# Side-chain replacements in a minibinder against a RusA-like resolvase

The site on this RusA-like resolvase mixes charged and hydrophobic side chains across helix, strand and loop. A binder has to cover the nonpolar surface while compensating any polar groups it cuts off from water.

Target sequence: MSAAPVPLWAVGPIEVPQADMLSLNDRADRRAQSSRVRALRAQARVMARAARCPSLERARIVAWLRFPDARRRDLHNYMPTLKALVDGLVDAGLLPDDSTAHLQGPDTRGDSRRTVKRLGVPMCSITLTVLPFEEGAPCQ

Starting minibinder, 77 residues: MSIKEYKEKVKKRAQDFIEKHLEKVKEKHPEKYEDHLEEFEVFKKDGASPEAFLQMLAVLAKGLGENPKEVLKKVLQ

The two are predicted to dock like this:
Amino acid sequence: MSAAPVPLWAVGPIEVPQADMLSLNDRADRRAQSSRVRALRAQARVMARAARCPSLERARIVAWLRFPDARRRDLHNYMPTLKALVDGLVDAGLLPDDSTAHLQGPDTRGDSRRTVKRLGVPMCSITLTVLPFEEGAPCQ
Amino acid sequence: MSIKEYKEKVKKRAQDFIEKHLEKVKEKHPEKYEDHLEEFEVFKKDGASPEAFLQMLAVLAKGLGENPKEVLKKVLQ
Repeated sequence: MSAAPVPLWAVGPIEVPQADMLSLNDRADRRAQSSRVRALRAQARVMARAARCPSLERARIVAWLRFPDARRRDLHNYMPTLKALVDGLVDAGLLPDDSTAHLQGPDTRGDSRRTVKRLGVPMCSITLTVLPFEEGAPCQ
Repeated sequence: MSIKEYKEKVKKRAQDFIEKHLEKVKEKHPEKYEDHLEEFEVFKKDGASPEAFLQMLAVLAKGLGENPKEVLKKVLQ
């Protein structure tokens, strides 16, 4: 049985064409990146509202990413995508803001299950799970 | 199909379905209509992604008592 904690709330899978994922290695121009940020933020806000987004004072977020293939990836490179999605959750009212006073994470995890194409377009997906805020570092 | 074709097709179809669903909302739930219409207009002005429009359609379908999965399936076929 899974040892993973039960989340307080979750939203997703949020599907994004692989070509629209924001990556630290991406060299797209600034206008194109701003458009993707706004689109991701809006998508997360709408999905959060549909999932009856709670209002919390503090939370920890873990993001589960799925990909269309088994290529090795450095998940840290997708933090710009995750930032845009978390901004959407804040827009939906999840937290007062995304500062460290309110938010731990998002932490990234890989999910080995593959996405499927939509109309021949390769997709990624992100599921955001919300967990209780941790008061301090473990093992002092 | 190409990602450009995907975006154009899905965005257009999702918007068409949203327009039809908004007419149902106006009829069945008039108190909610103006808010939904305003959100749709903001999405169009902001250049929202096809996936964002699909989610908006799912919300409208659910509010009308329809199965969102079945409605989205029609958009994506």

All structures and binding outcomes here are computational predictions, and none has been measured. Each mutant makes one replacement in the binder and is compared with the baseline, the best design up to that point.

## 1. Ile3Trp

Q: Ile3, in the binder's first helix, rests against target Pro17. How does Ile3Trp affect the bound state?

A: The bound state is predicted to be destabilised, so Ile3 stays. The mutant cannot be placed reliably on the target, leaving its contacts unknown. The indole ring may be too bulky for this spot.

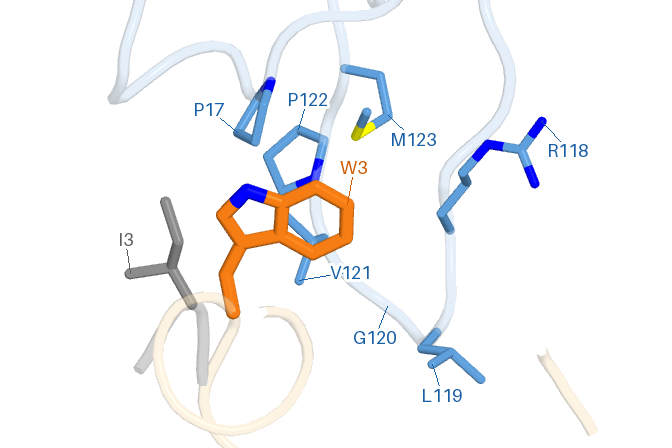
Ile3Trp laid onto the baseline pose, with the old side chain gray, the new one orange, and target Pro17 and Arg118 to Met123 blue. Dashes in these pictures mark polar contacts in a single prediction; some don't hold up in repeat predictions, and the text doesn't count them.

## 2. Leu54Glu

Q: Leu54, in the binder's third helix, has no consistent contact with the target. Is binding stronger or weaker with Leu54Glu?

A: Much stronger, by prediction, and this mutant becomes the baseline. Glu54 forms a salt bridge with target Arg118. Binder Tyr6 gains a hydrogen bond to the same arginine, and binder Leu76 meets target Leu119, although binder Val59 leaves target Ala50. The carboxylate probably holds the flexible arginine where other binder residues can engage it and its loop.

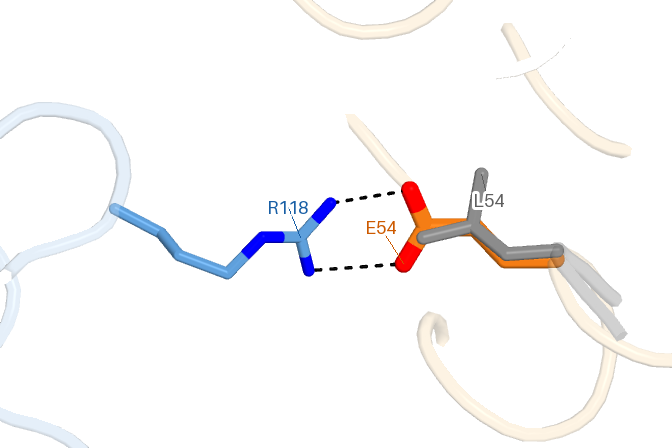
Leu54Glu with target Arg118.

## 3. Leu76Phe

Q: Leu76, in the binder's fourth helix, lies against target Arg118 and Leu119. Does Leu76Phe push affinity up or down?

A: Predicted affinity goes sharply down, and Leu76 is kept. Phe76 touches the same residues, so the contacts do not explain the loss. A flat, rigid ring may fit this loop less well than a branched chain.

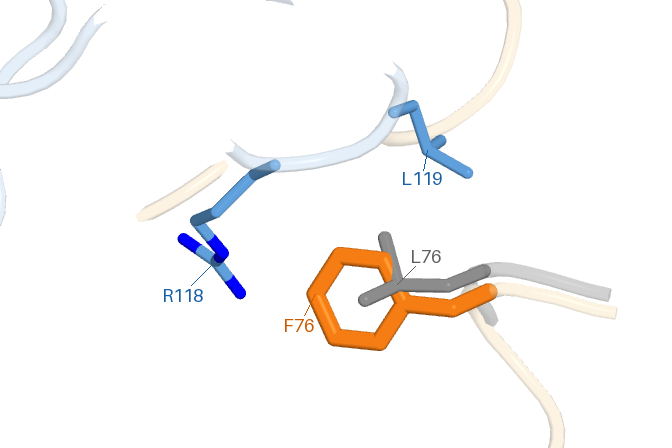
Leu76Phe with target Arg118 and Leu119.

## 4. Lys9Ala

Q: Lys9, in the binder's first helix, touches target Leu119. What does Lys9Ala do to affinity?

A: It greatly lowers the computed affinity, so Lys9 remains. The mutant's position on the target is uncertain. Lysine carries its charge on a long hydrocarbon stem, and cutting that back to a methyl group plausibly removes a nonpolar surface for the target's leucine.

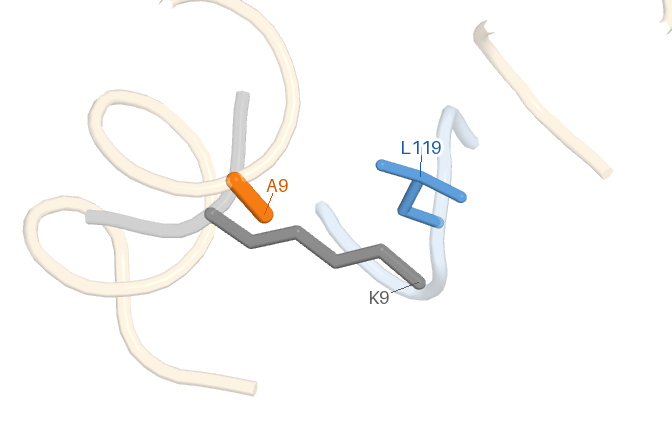
Lys9Ala with target Leu119.

## 5. Glu39Tyr

Q: Glu39, in the binder's second helix, forms salt bridges with target Arg45 and Arg49. Does Glu39Tyr make the binder stick better?

A: No, predicted binding is far worse, and the baseline keeps Glu39. No dependable bound arrangement emerges. These arginines sit a helical turn apart, where one carboxylate can pair with both, and a bulky neutral phenol is unlikely to replace that attraction.

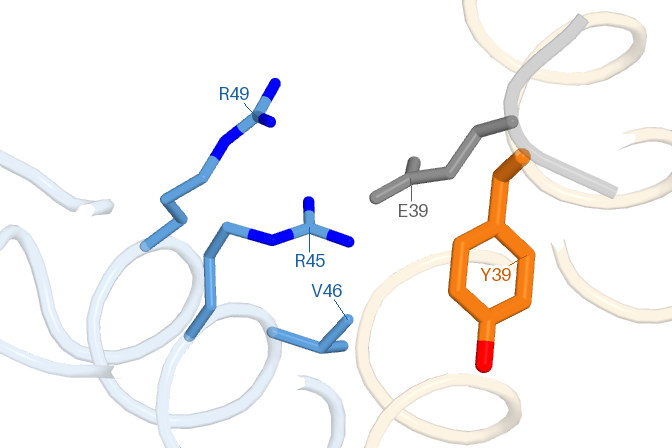
Glu39Tyr laid onto the baseline pose, with target Arg45, Val46 and Arg49.

## 6. Glu51Lys

Q: Glu51, in the binder's third helix, touches target Pro17 and lies near the like charge of target Asp20. Is Glu51Lys predicted to strengthen or weaken binding?

A: It is predicted to weaken binding greatly, so Glu51 stays. The geometry of the mutant complex is unresolved. Reversing the charge should relieve repulsion from Asp20, but target Arg118 is also in the neighbourhood. A lysine may repel it or compete with it for binder Glu54.

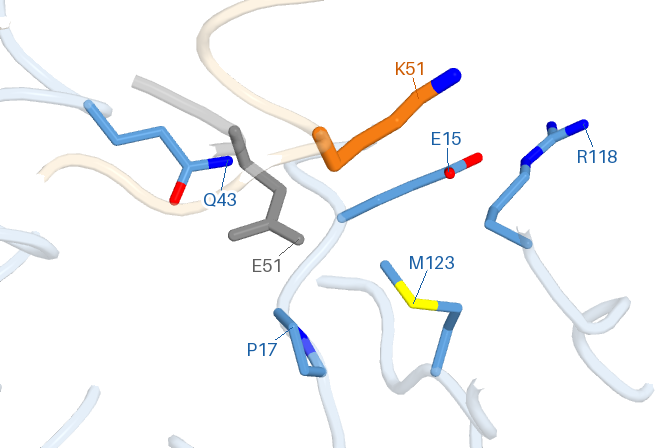
Glu51Lys with target Glu15, Pro17, Gln43, Arg118 and Met123.

## 7. Glu54Ala

Q: Binder Glu54 makes a salt bridge with target Arg118. What is the impact of Glu54Ala on the bound state?

A: The modelled bound state is destabilised, and Glu54 is retained. Ala54 makes no lasting target contact. The hydrogen bond from binder Tyr6 to Arg118 disappears, as does the contact between binder Leu76 and target Leu119. Both arrive with the glutamate and leave with it, suggesting that the salt bridge organises its surroundings.

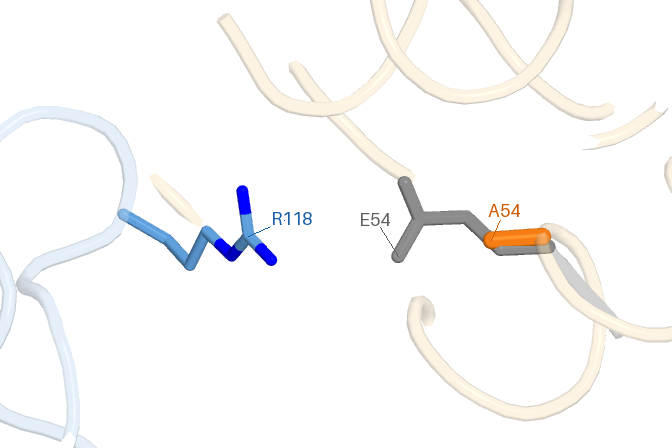
Glu54Ala with target Arg118.

## 8. Lys7Arg

Q: Lys7, in the binder's first helix, forms a salt bridge with target Asp20. Which word fits binding after Lys7Arg, stronger or weaker?

A: Stronger, according to the prediction, and Arg7 joins Glu54 in the baseline. The salt bridge persists, while binder Ile3 gains contact with target Pro17 and Ala19, and binder Tyr6 also reaches Pro17. Arginine's longer reach and broader charged group may let the helix settle more snugly on this patch.

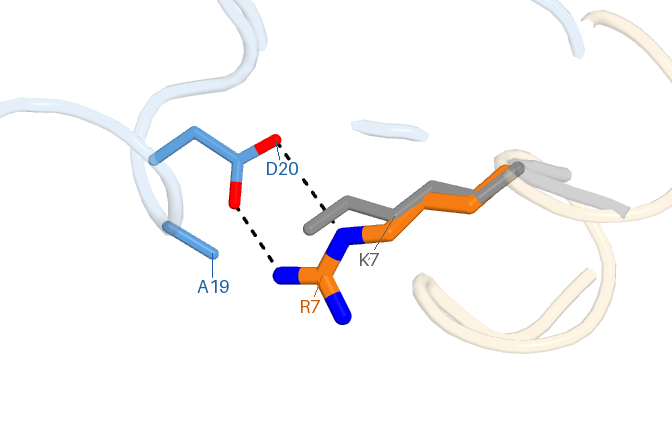
Lys7Arg with target Ala19 and Asp20.

## 9. Glu51Arg

Q: Binder Glu51 still sits against target Pro17 and close to target Asp20. Does Glu51Arg move affinity up or down?

A: Far down, by prediction, so Glu51 is kept. The mutant has no well-defined placement. Since lysine and arginine fare alike, positive charge near target Arg118 is a plausible cause, although their greater length could also matter.

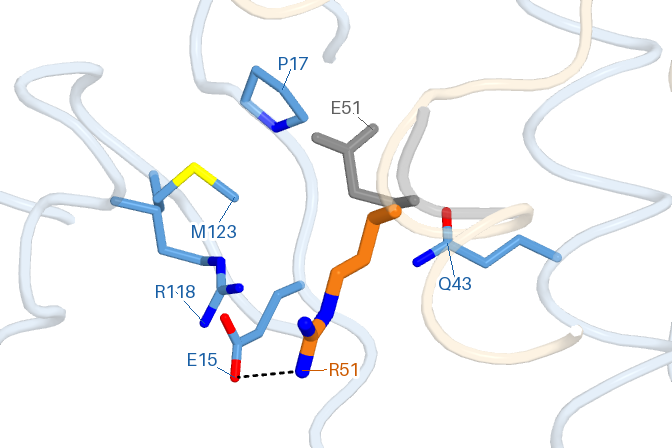
Glu51Arg with target Glu15, Pro17, Gln43, Arg118 and Met123.

## 10. Tyr6Trp

Q: Tyr6, in the binder's first helix, nestles among target Pro17, Arg118, Leu119 and Val121 and hydrogen-bonds to Arg118. What does Tyr6Trp do to affinity?

A: It lowers the expected affinity steeply, and Tyr6 remains. The new contacts cannot be assigned with confidence. Tryptophan is also aromatic, but it is larger and lacks the hydroxyl, so it may spoil both the fit and the hydrogen bond.

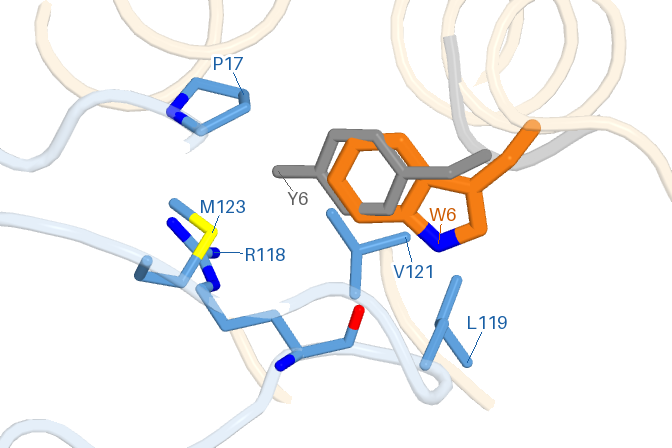
Tyr6Trp with target Pro17, Arg118, Leu119, Val121 and Met123.

## 11. Ile3Val

Q: Binder Ile3 now contacts target Pro17 and Ala19. Does Ile3Val help the binder stick?

A: No, computed binding is worse, so Ile3 stays. Val3 keeps Ala19 but loses Pro17. Elsewhere, binder Phe43 parts from target Ala42, and binder Glu51 is no longer close to target Asp20. Valine is one carbon smaller, and the lost packing apparently outweighs any relief from charge repulsion.

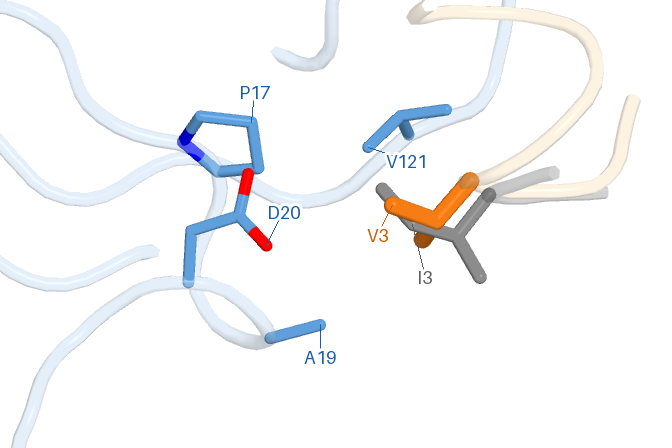
Ile3Val with target Pro17, Ala19, Asp20 and Val121.

## 12. Glu54His

Q: Binder Glu54 pairs with target Arg118 in this baseline too. Is Glu54His predicted to strengthen or weaken binding?

A: It is predicted to weaken binding severely, and Glu54 is carried forward. No trustworthy picture of the complex results. Histidine is polar but mostly uncharged at neutral pH. With leucine and alanine also trailing glutamate, negative charge seems to be what this position needs.

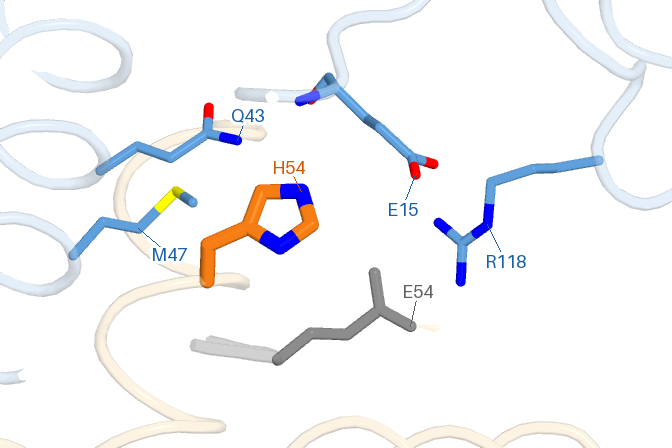
Glu54His laid onto the baseline pose, with target Glu15, Gln43, Met47 and Arg118.

## 13. Arg7Met

Q: Binder Arg7 holds a salt bridge to target Asp20. How does the bound state respond to Arg7Met?

A: It is strongly destabilised in the prediction, so Arg7 remains. Where the mutant would sit is unclear. Methionine is long and flexible but has neither charge nor a side-chain hydrogen-bond donor, which suggests that length alone is not enough.

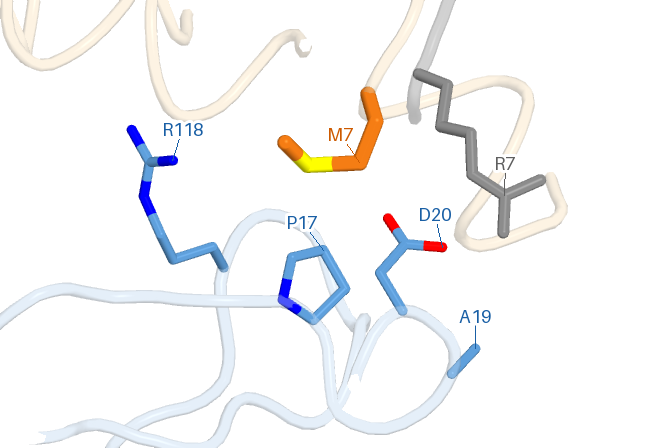
Arg7Met laid onto the baseline pose, with target Pro17, Ala19, Asp20 and Arg118.

## 14. Arg7Asp

Q: Arg7Asp replaces that same binder arginine, the partner of target Asp20, with a short acidic residue. Is binding stronger or weaker?

A: Predicted binding is much weaker, and the baseline is unchanged. This mutant also lacks a reliable placement. Aspartate probably turns an attraction to Asp20 into a repulsion, consistent with a preference for positive charge at binder position 7.

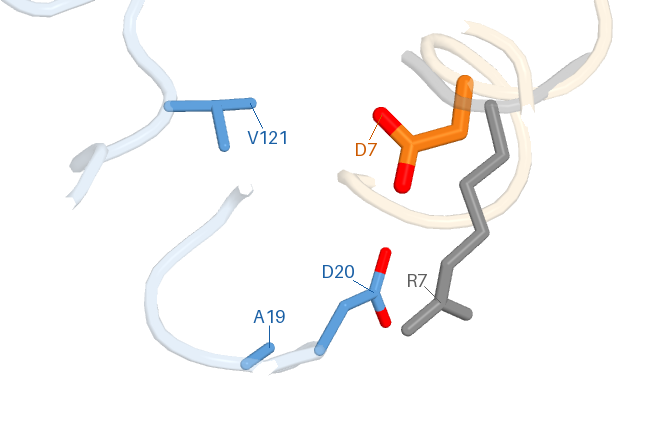
Arg7Asp laid onto the baseline pose, with target Ala19, Asp20 and Val121.

## 15. Asp46Asn

Q: Asp46, in the binder's second helix, only grazes target Arg38. Does Asp46Asn send affinity up or down?

A: Predicted affinity goes far up, and this mutant becomes the baseline. Asn46 fits against target Ser35, Arg38 and Ala39 and hydrogen-bonds to Arg38. The binder also shifts on the target. Its Arg7 now hydrogen-bonds to the backbone of target Arg118 and Leu119, and its Ile3 trades target Pro17 for Gly120. Its Met1 loses both packing and a backbone hydrogen bond with target Leu119.

An acid near an arginine looks attractive, but Asp46 forms no salt bridge. A neutral amide costs less to remove from water, which may let it lie closer to the target helix.

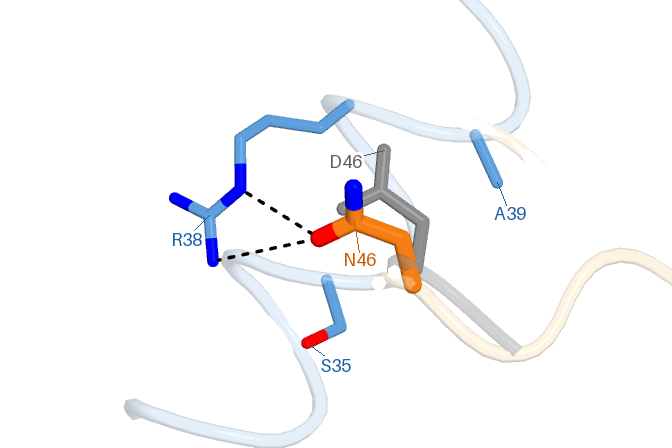
Asp46Asn with the old binder laid onto the new pose, beside target Ser35, Arg38 and Ala39.

## 16. Ile3Val

Q: In the shifted pose, binder Ile3 leans on target Gly120. What does Ile3Val do to affinity here?

A: Nothing meaningful: predicted affinity holds steady, and the baseline keeps Ile3. Val3 also reaches Gly120. Isoleucine's extra carbon probably matters less once target Pro17 is no longer its partner, so the same replacement can fare differently in different poses.

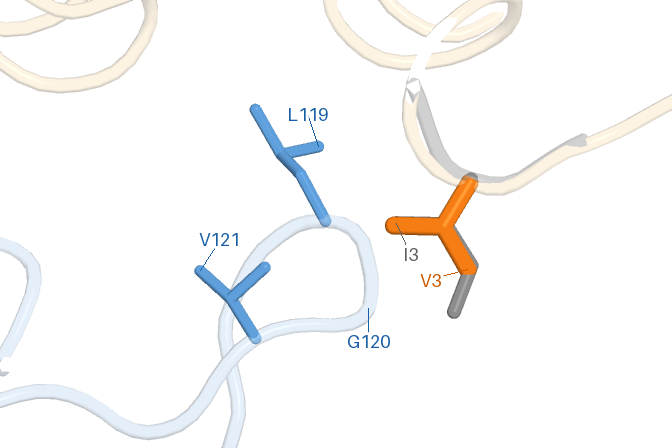
Ile3Val with target Leu119, Gly120 and Val121.

## 17. Glu8Lys

Q: Glu8, in the binder's first helix, has no regular partner on the target. Does Glu8Lys make the binder stick better?

A: No, modelled binding stays roughly level, and Glu8 is kept. Lys8 finds no regular partner either, so the position is probably too far from the target for its charge to matter much.

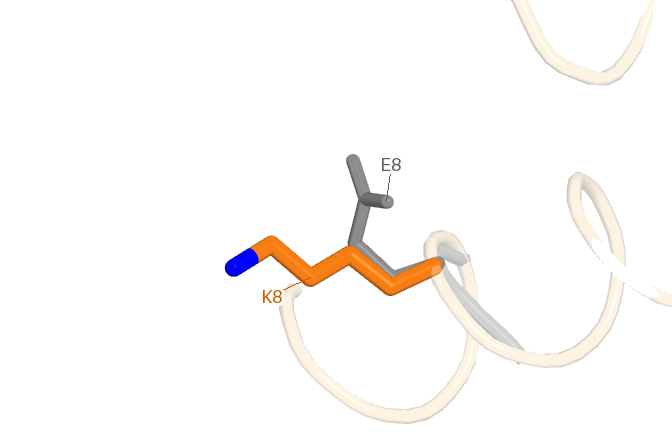
Glu8Lys, with no target residue close enough to be drawn.

## What this target wants from a binder

The best design carries Lys7Arg, Asp46Asn and Leu54Glu. It is predicted to bind far better than the starting design, and its interface is modelled with confidence.

Final sequence: MSIKEYREKVKKRAQDFIEKHLEKVKEKHPEKYEDHLEEFEVFKKNGASPEAFEQMLAVLAKGLGENPKEVLKKVLQ

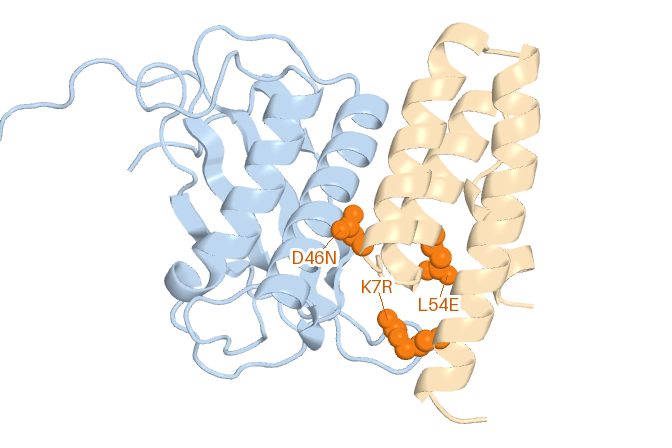
The whole final complex, with the target pale blue, the binder pale orange and the side chains that differ from the start as orange spheres.

The predictions favor acidic side chains where they can form salt bridges: binder Glu54 with target Arg118, and binder Glu39 with target Arg45 and Arg49. Beside target Arg38, they prefer neutral asparagine to aspartate at binder position 46. At binder position 7 they favor arginine, which pairs with target Asp20 in the earlier pose and donates hydrogen bonds to the backbone of target Arg118 and Leu119 in the final one.

Close packing surrounds these polar contacts. Binder Tyr6, Val10 and Pro50 gather around target Leu119, while binder Val42, Phe43 and Val59 cover the target helix along Ala42, Val46 and Ala50. Binder Gln55 adds hydrogen bonds to target Gln43 and the backbone of target Pro13 and Glu15. Of these binder residues, only Tyr6 is tested by replacement, so the others' roles rest on the modelled structure.

In the binder, the predictions argue against larger aromatic side chains at positions 3, 6 and 76, positive charge at 51, alanine at 9, and loss of the charge at 7, 39 or 54, although all these comparisons precede the shift in pose. In the final pose, they tolerate valine at position 3 and either glutamate or lysine at position 8.